The target is the SRCR domain of human scavenger receptor cysteine-rich type 1 protein M160.

Target sequence: LRLVGAHSPCYGRLEVKYQGEWGTVCHDRWSTRNAAVVCKQLGCGKPLHVFGMTYFKEASGPIWLDDVSCIGNESNIWDCEHSGWGKHNCVHREDVIVTCS

Starting antibody Fv, numbered sequentially along each chain: VH: QVQLVQSGAEVKKPGASVKVSCKASGYTVTWYYIEWVRQAPRQGLEWMGEINFNFGRVRLNQKFKDRVTMTRDTSTSTVYMELSSLRSEDTAVYYCARDHKRGHFDYWGQGTLVTVSS VL: DIVMTQTPLSLSVTPGQPASISCRSSQSLLALYGYTRLYWYLHKPGQPPQLLIYEASNRASGVPDRFSGSGSGTDFTLKISRVEAEDVGVYYCMQFLEHQATFGGGTKVEIK

Here is the predicted structure of the unmutated complex.
């Protein structure tokens, strides 16, 4: 798990590694609870609102997760309910960006 | 062609249950939620809940949580909405709709009239 | 729960004239990434509802450009620049910010 595309490990496009390859997460049904799990997993404090997708270069790899629905107590983002690895109806303009405090 | 086809009209007595089906075709059903919306005579639209095909996650309008059951059958690409303990105010047209992306209900079934009368 | 309030309850419009419908939410509909979870639907007699506007201001596919949505936060407006006979029906705003969707009470549009 990593946040990429900015000068901080606590701000950026969300990527997860699966089968040796980094991929992104689609923001369908994305929630503040999901963002909280990400920020906690990274040791980066609490989630903040993210505005504007134009701050980040679009990824070109796989989209690994979609429809992520966390309860809020999960240790890893991939432990939340989701549509299955690589299963999505998304494009990279829909990639999750997370800002932690 | 994306298509949602609902079961036919039903007449029920108070206290009974009704189960409305919605068969989806023309797209990869496992990636999408199906929404249920009803309209009683001379009333507005009322969202009842949603289900996805992938793992059957259901979210319900709290008004209905004790009376509505939603299920899916992935082998027939069909979802079901069952409303129990029917009352006369449950007389309505019931619609299923595909949620393309959170609130973007792009394809709708034809509607199913359920009439509850003694 | 988020309450959606529409005004007016009805409009009677001379063909070719503009119409404007207001929708107010009991809390902000601004979601993560700047999305506004506000939608407009038209329900014509004898037909299922149809989506007009998604994310407050984007026209759905096939919707004429005489329809426009605007607003942010808690106050939203649907405008029809020139009402035509085919625009008759009941217009609903809807929010889907989190796990519960809510429709407004509706605004009936008629031709005078």
């Amino acid at each position: 798990l990593r946040l990429v595309g900015a000068h901080s490990p606590c701000y950026g496009r969300l990527e997860v590694k699966y089968q040796g390859e980094w991929g992104t997460v689609c923001h369908d049904r994305w929630s503040t609870r999901n963002a909280a799990v990400v920020c906690k997993q990274l040791g980066c404090g609490k989630p903040l609102h993210v505005f504007g997708m134009t701050y980040f270069k679009e990824a070109s790899g796989p989209i690994w997760l979609d429809d992520v629905s966390c309860i809020g107590n999960e240790s890893n983002i991939w432990d939340c309910e989701h549509s299955g690895w690589g299963k999505h109806n998304c494009v990279h303009r829909e990639d999750v960006i997370v800002t932690c405090s | 062609q994306v298509q949602l086809v609902q079961s036919g009209a039903e007449v029920k007595k108070p206290g009974a249950s009704v189960k409305v089906s919605c068969k989806a075709s023309g797209y990869t059903v496992t990636w999408y939620y199906i929404e249920w919306v009803r309209q009683a005579p001379r009333q507005g639209l009322e969202w009842m809940g949603e289900i996805n095909f992938n793992f059957g996650r259901v979210r319900l309008n709290q008004k209905f949580k004790d009376r509505v059951t939603m299920t899916r059958d992935t082998s027939t690409s069909t979802v079901y909405m069952e409303l129990s303990s029917l009352r006369s105010e449950d007389t309505a047209v019931y619609y299923c709709a595909r949620d393309h992306k959170r609130g973007h209900f792009d394809y709708w079934g034809q509607g199913t009239l359920v009439t509850v009368s003694s | 729960d988020i309450v959606m309030t529409q005004t007016p309850l009805s409009l009677s419009v001379t063909p070719g004239q503009p119409a404007s419908i207001s929708c107010r939410s009991s809390q902000s509909l601004l979601a993560l990434y700047g999305y506004t979870r506000l939608y407009w639907y038209l329900h014509k007699p004898g037909q299922p509802p149809q989506l007009l506007i998604y994310e407050a201001s984007n026209r759905a596919s096939g919707v004429p450009d005489r329809f426009s949505g605007s607003g942010s936060g808690t106050d939203f407006t649907l405008k029809i620049s020139r009402v035509e006979a085919e625009d008759v029906g009941v217009y609903y705003c809807m929010q889907f910010l989190e796990h519960q969707a809510t429709f407004g009470g509706g605004t009936k549009v008629e031709i005078k």

All structures and binding outcomes here are computational predictions, and none has been measured.

## Step 1: Heavy K101→Y

The heavy K101→Y variant's predicted grip on the target is looser than that of the starting design, which remains the running best. CDR-H3 trades a positive charge for an aromatic ring, but neither design docks reliably, so contacts cannot explain the loss.

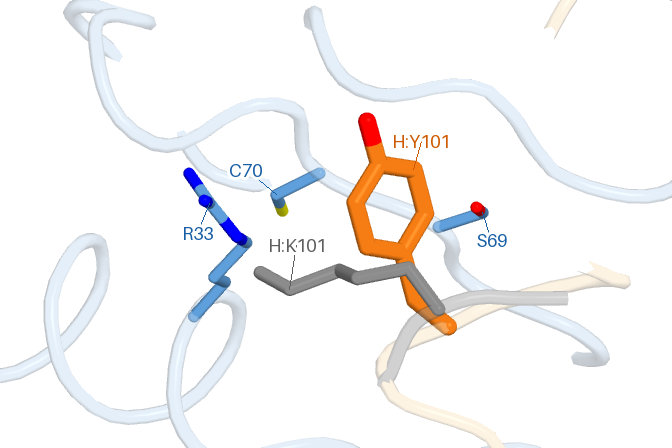
Heavy K101→Y (old side chain gray, new orange) near target R33, S69 and C70 (blue), with the old binder laid onto the new pose. Dashes in these pictures mark polar contacts in a single prediction; only those that persist from model to model count as bonds in the text.

## Step 2: Light L30→M

With light L30→M, the binder is predicted to bind about as tightly as before. This CDR-L1 side chain stays hydrophobic, the pose stays uncertain, and leucine is retained.

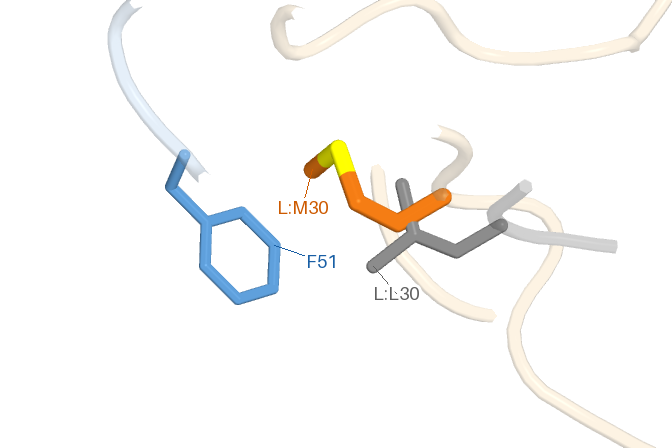
Light L30→M near target F51.

## Step 3: Heavy N54→S

Heavy N54→S is unfavorable for predicted binding and is dropped. A small hydroxyl replaces an amide in CDR-H2, with no dependable pose to show why that matters.

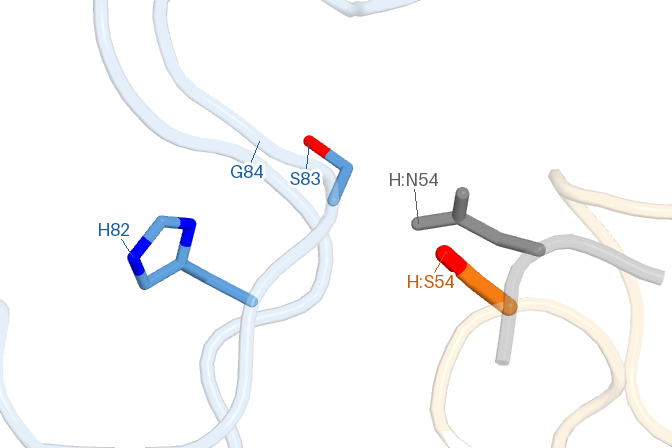
Heavy N54→S near target H82, S83 and G84.

## Step 4: Light G34→M

Light G34→M brings essentially no change in modelled engagement of the target. Adding a flexible side chain to CDR-L1 leaves the docking unresolved, and glycine stays.

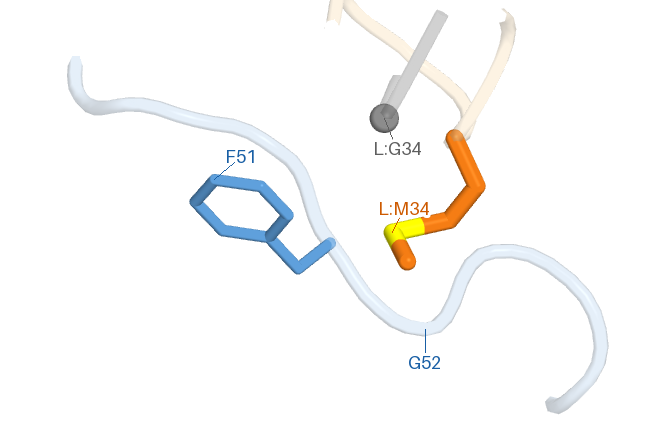
Light G34→M near target F51 and G52.

## Step 5: Heavy N54→T

The heavy N54→T variant's computed grip is probably looser, so the running best stands. Threonine, like serine, offers a hydroxyl in place of the amide, but its contacts are too uncertain to interpret.

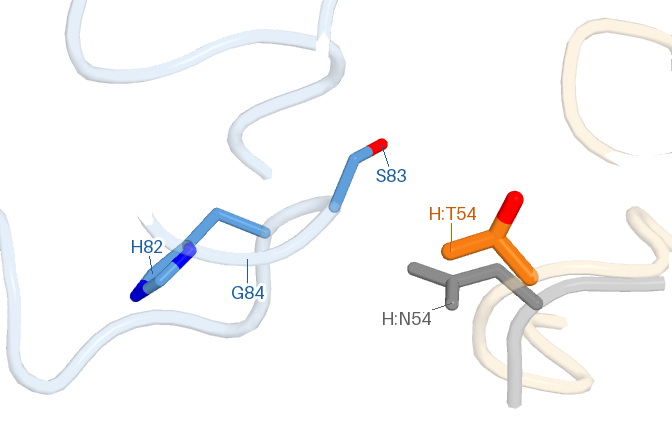
Heavy N54→T near target H82, S83 and G84.

## Step 6: Light A31→R

With light A31→R, the binder is expected to bind less tightly, and alanine is kept. Arginine adds bulk and charge to CDR-L1. Either could be responsible, and there is no trustworthy pose to decide between them.

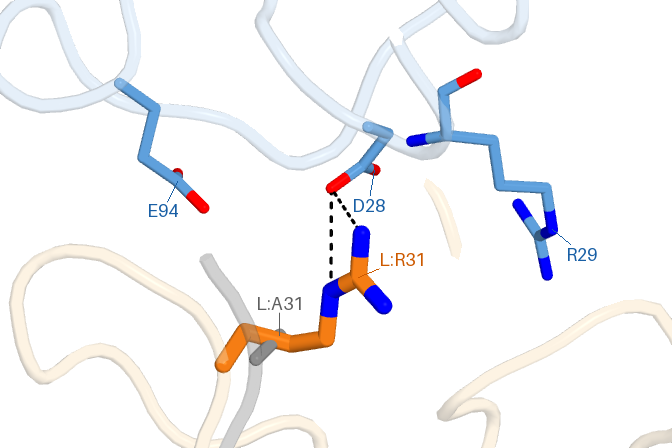
Light A31→R near target D28, R29 and E94, with the old binder laid onto the new pose.

## Step 7: Light H99→G

Light H99→G is favorable for predicted binding and gives a new running best. The binder now has a credible pose, in which this CDR-L3 glycine just grazes target R29. Since glycine contributes so little contact, the benefit plausibly comes from clearing away the histidine ring or letting the loop bend differently.

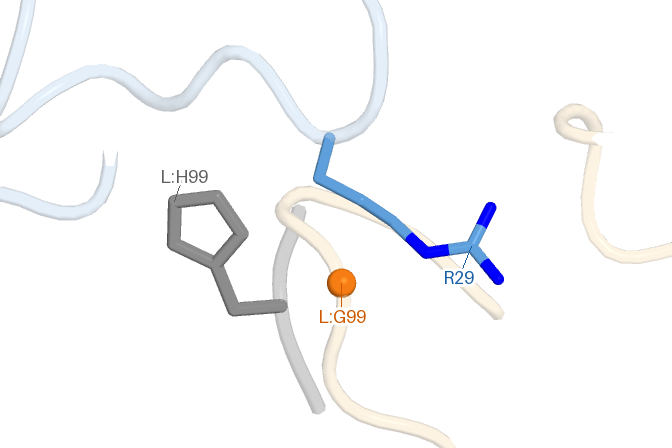
Light H99→G near target R29, with the old binder laid onto the new pose.

## Step 8: Heavy W31→N

For modelled engagement, heavy W31→N makes little difference. Both side chains only brush target N89 from CDR-H1, which may explain the tolerance. Contacts appear elsewhere, including a salt bridge from heavy R102 to target D28, but bring no net benefit. Tryptophan stays.

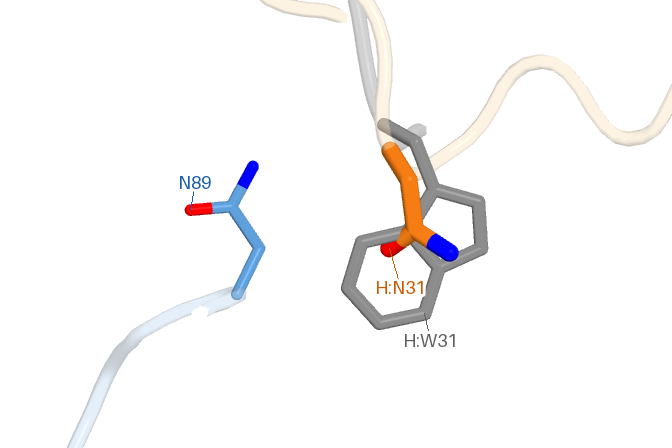
Heavy W31→N near target N89.

## Step 9: Heavy R57→K

The heavy R57→K variant's predicted grip is about as tight as before. Lysine preserves this CDR-H2 residue's salt bridge with target E81 and its packing against E81 and H82. It loses a hydrogen bond to the target H82 backbone but gains contact with D67, while heavy R59 picks up hydrogen bonds. These exchanges seem to balance, and arginine is retained.

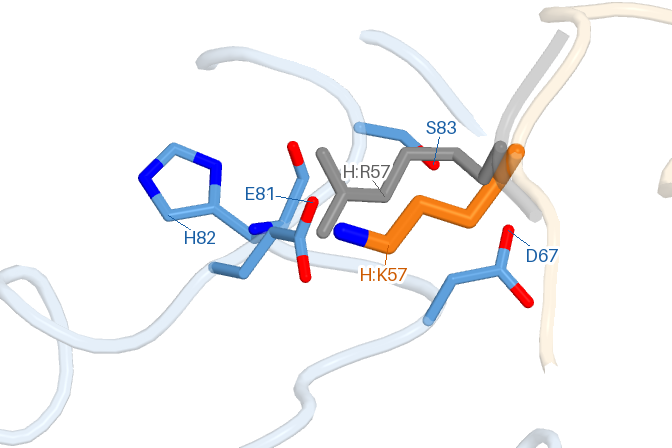
Heavy R57→K near target D67, E81, H82 and S83.

## Step 10: Heavy F55→T and R57→Y, light E98→D

With heavy F55→T, heavy R57→Y and light E98→D, the binder is predicted to bind more tightly, and all three enter the running best.

Heavy T55 lies against target S83, K87 and H88 as phenylalanine does, and adds hydrogen bonds to D67 and S83. A small hydroxyl-bearing residue seems well matched to this polar patch. Heavy Y57 exchanges the salt bridge with target E81 for a hydrogen bond and loses the bond to the H82 backbone, but extends its packing to D67 and S83.

The shorter light D98 still reaches target S31 and the T32 backbone, while giving up the T32 side-chain bond and the R33 salt bridge. Elsewhere, heavy Y33 gains a hydrogen bond to target D28. Because the edits arrive together, none can be credited alone.

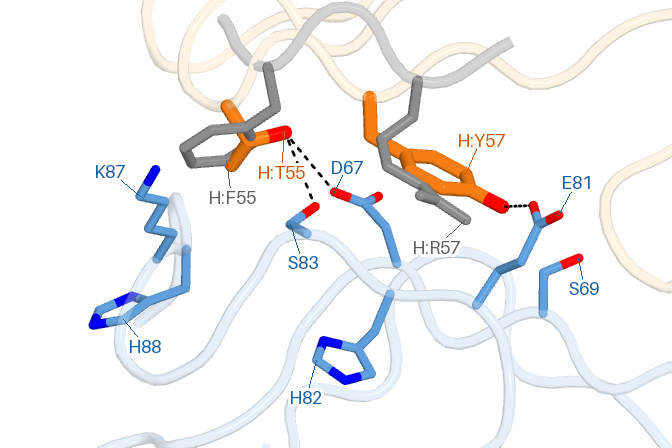
Heavy R57→Y and F55→T near target D67, E81, H82, S83, K87 and H88.

## Step 11: Light Y33→D

Light Y33→D is favorable for computed binding and is carried forward. In CDR-L1, tyrosine touches target H27, V50 and I97 and hydrogen-bonds to the I97 backbone, whereas aspartate touches only H27. Meanwhile heavy K101 and the heavy T30 backbone gain hydrogen bonds to target N89, and heavy Y33 loses its bond to target D28. The smaller residue may let the binder settle better as a whole, despite the loss of local contact.

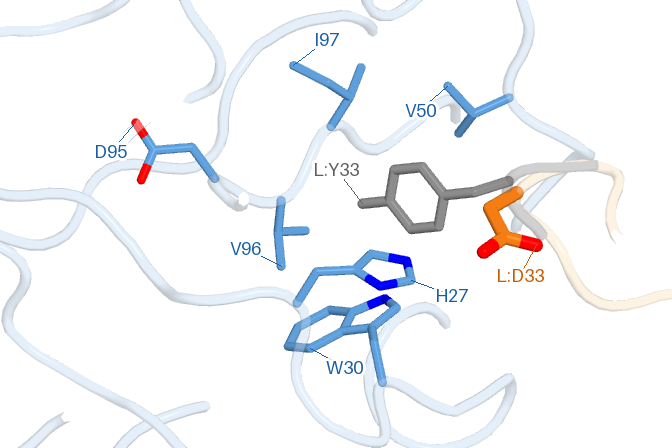
Light Y33→D near target H27, V50 and I97.

## Step 12: Heavy N54→G

The result of heavy N54→G is an improvement in modelled engagement, and it joins the running best. Asparagine hydrogen-bonds to the target H88 backbone and rests against N89. Glycine hardly reaches target N89, but nearby heavy N52 now hydrogen-bonds to it. Serine and threonine do not help on the starting design, so the advantage may lie in glycine's backbone freedom or lack of a side chain, though the backgrounds differ.

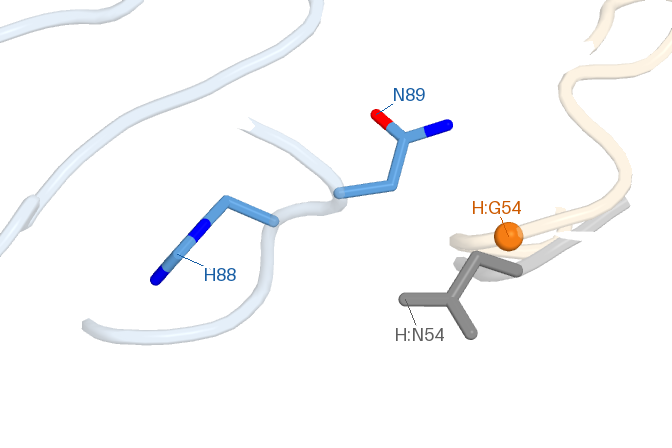
Heavy N54→G near target H88 and N89.

## Step 13: Light F96→Q

The light F96→Q variant's expected grip is neither clearly tighter nor looser. Phenylalanine in CDR-L3 rests against target R29, which glutamine only skims, and heavy R59 gains a hydrogen bond to the target V68 backbone. The ring appears dispensable, but the running best keeps it.

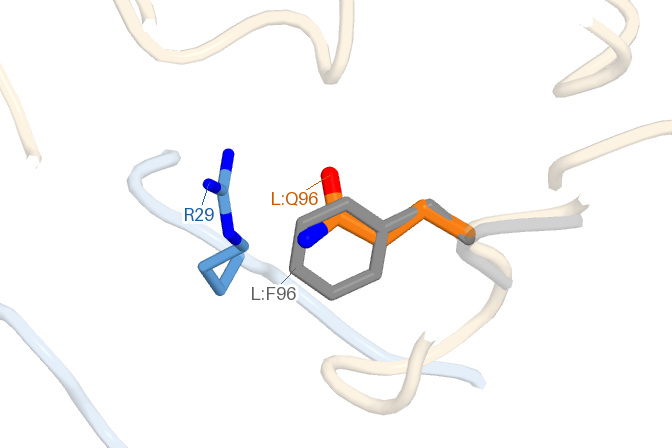
Light F96→Q near target R29.

## Step 14: Heavy T30→L

With heavy T30→L, the binder is modelled to bind about as tightly, and threonine stays. This CDR-H1 position hydrogen-bonds to target N89 through its backbone in both variants, which probably explains why the swap matters little.

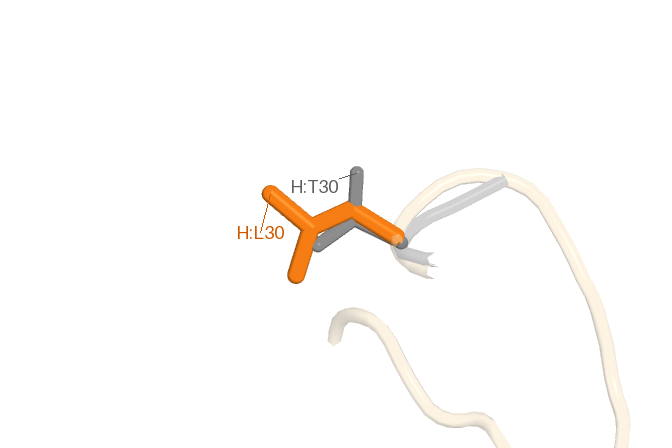
Heavy T30→L, with no target residue close enough to be drawn.

## Step 15: Light D98→Y

Light D98→Y is strongly unfavorable for predicted binding and is rejected. Aspartate sits against target S31, hydrogen-bonds to the T32 backbone and uses its own backbone to bond to R33. With tyrosine, the binder can no longer be placed reliably. A carboxylate suits the exposed backbone amides at the start of a helix, and a bulky ring probably cannot fill that role.

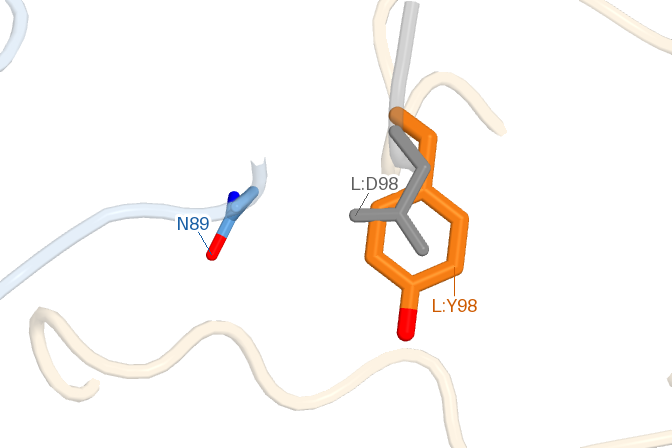
Light D98→Y near target N89, with the old binder laid onto the new pose.

## Step 16: Heavy W31→G and Y57→R, light D33→Y

Together, heavy W31→G, heavy Y57→R and light D33→Y bring a loss in computed engagement, and none is kept. Heavy W31 by now covers target N89, C90 and V91, while glycine scarcely meets N89. Heavy R57 recovers the salt bridge with target E81, and light Y33 again reaches target V50 and I97. Step 11 suggests that the light-chain tyrosine contributes to the loss, but the individual effects cannot be separated here.

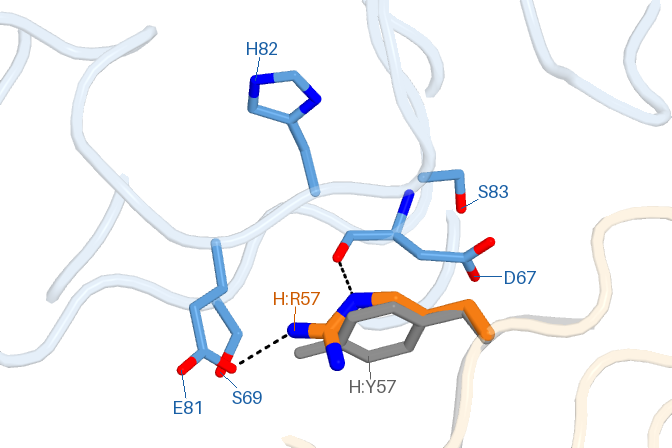
Heavy Y57→R near target D67, E81, H82 and S83.

## Step 17: Heavy Y57→N

The heavy Y57→N variant's predicted grip is looser, so tyrosine stays. Tyrosine spans target D67, E81 and H82 and hydrogen-bonds to E81, while asparagine reaches only D67. Light D98 also loses its bond to the target T32 backbone, though it gains a salt bridge with R33. Heavy position 57 seems to need length, which tyrosine, arginine and lysine all supply.

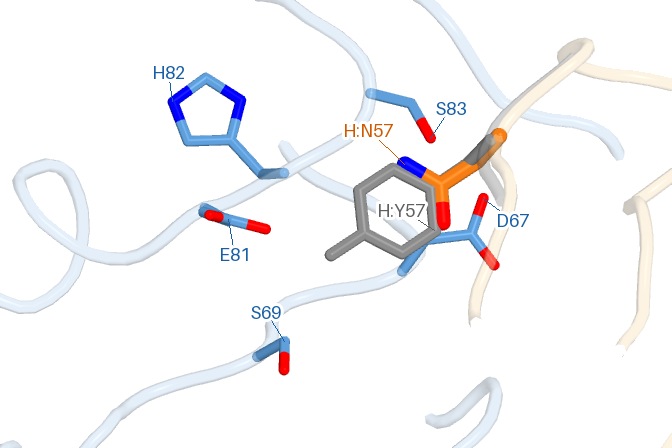
Heavy Y57→N near target D67, E81, H82 and S83.

## Step 18: Heavy K101→W

With heavy K101→W, the binder is predicted to bind far less tightly, and lysine is retained. Lysine forms salt bridges with target D28 and E94, hydrogen-bonds to the side chain and backbone of N89, and bonds to R29 through its own backbone. Tryptophan merely leans on target E94, and new contacts between heavy R102 and target H27 do not compensate. Together with the tyrosine in step 1, this suggests that the acidic site needs a slender, positively charged side chain.

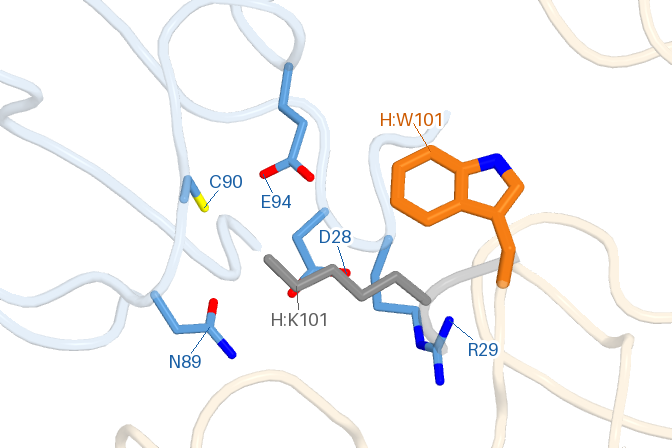
Heavy K101→W near target D28, R29, N89 and E94.

## What the predictions favor

The best design overall is the one from step 12, with far better predicted binding than the start. It carries heavy N54→G, F55→T and R57→Y, and light Y33→D, E98→D and H99→G.

Final sequence: VH: QVQLVQSGAEVKKPGASVKVSCKASGYTVTWYYIEWVRQAPRQGLEWMGEINFGTGYVRLNQKFKDRVTMTRDTSTSTVYMELSSLRSEDTAVYYCARDHKRGHFDYWGQGTLVTVSS VL: DIVMTQTPLSLSVTPGQPASISCRSSQSLLALDGYTRLYWYLHKPGQPPQLLIYEASNRASGVPDRFSGSGSGTDFTLKISRVEAEDVGVYYCMQFLDGQATFGGGTKVEIK

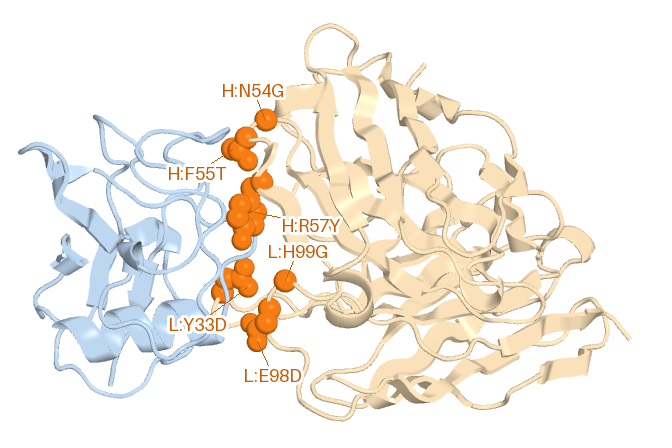
The final complex, with the target pale blue, the binder pale orange and the side chains that differ from the start as orange spheres.

The predictions favor a largely polar interface. The strongest evidence is for lysine at heavy 101, bridging target D28 and E94, and an acidic residue at light 98, beside target S31 and T32. In the final model, heavy E35, E50 and D99 also form salt bridges with target R29, and light residues 30 to 32 lie along target H49 and V50, although no step tests these contacts in that pose.

In CDR-H2, the favored combination is a long side chain at heavy 57 that reaches target E81 and H82, here tyrosine, with threonine at heavy 55 bonding to target D67 and S83. Small residues are preferred at other positions: glycine at heavy 54 and light 99, and aspartate over tyrosine at light 33. Heavy 30 and light 96 tolerate the substitutions tried.

The changes to avoid are aromatic rings at heavy 101 or light 98, a short side chain at heavy 57 and, judging from the starting design, arginine at light 31 and serine or probably threonine at heavy 54.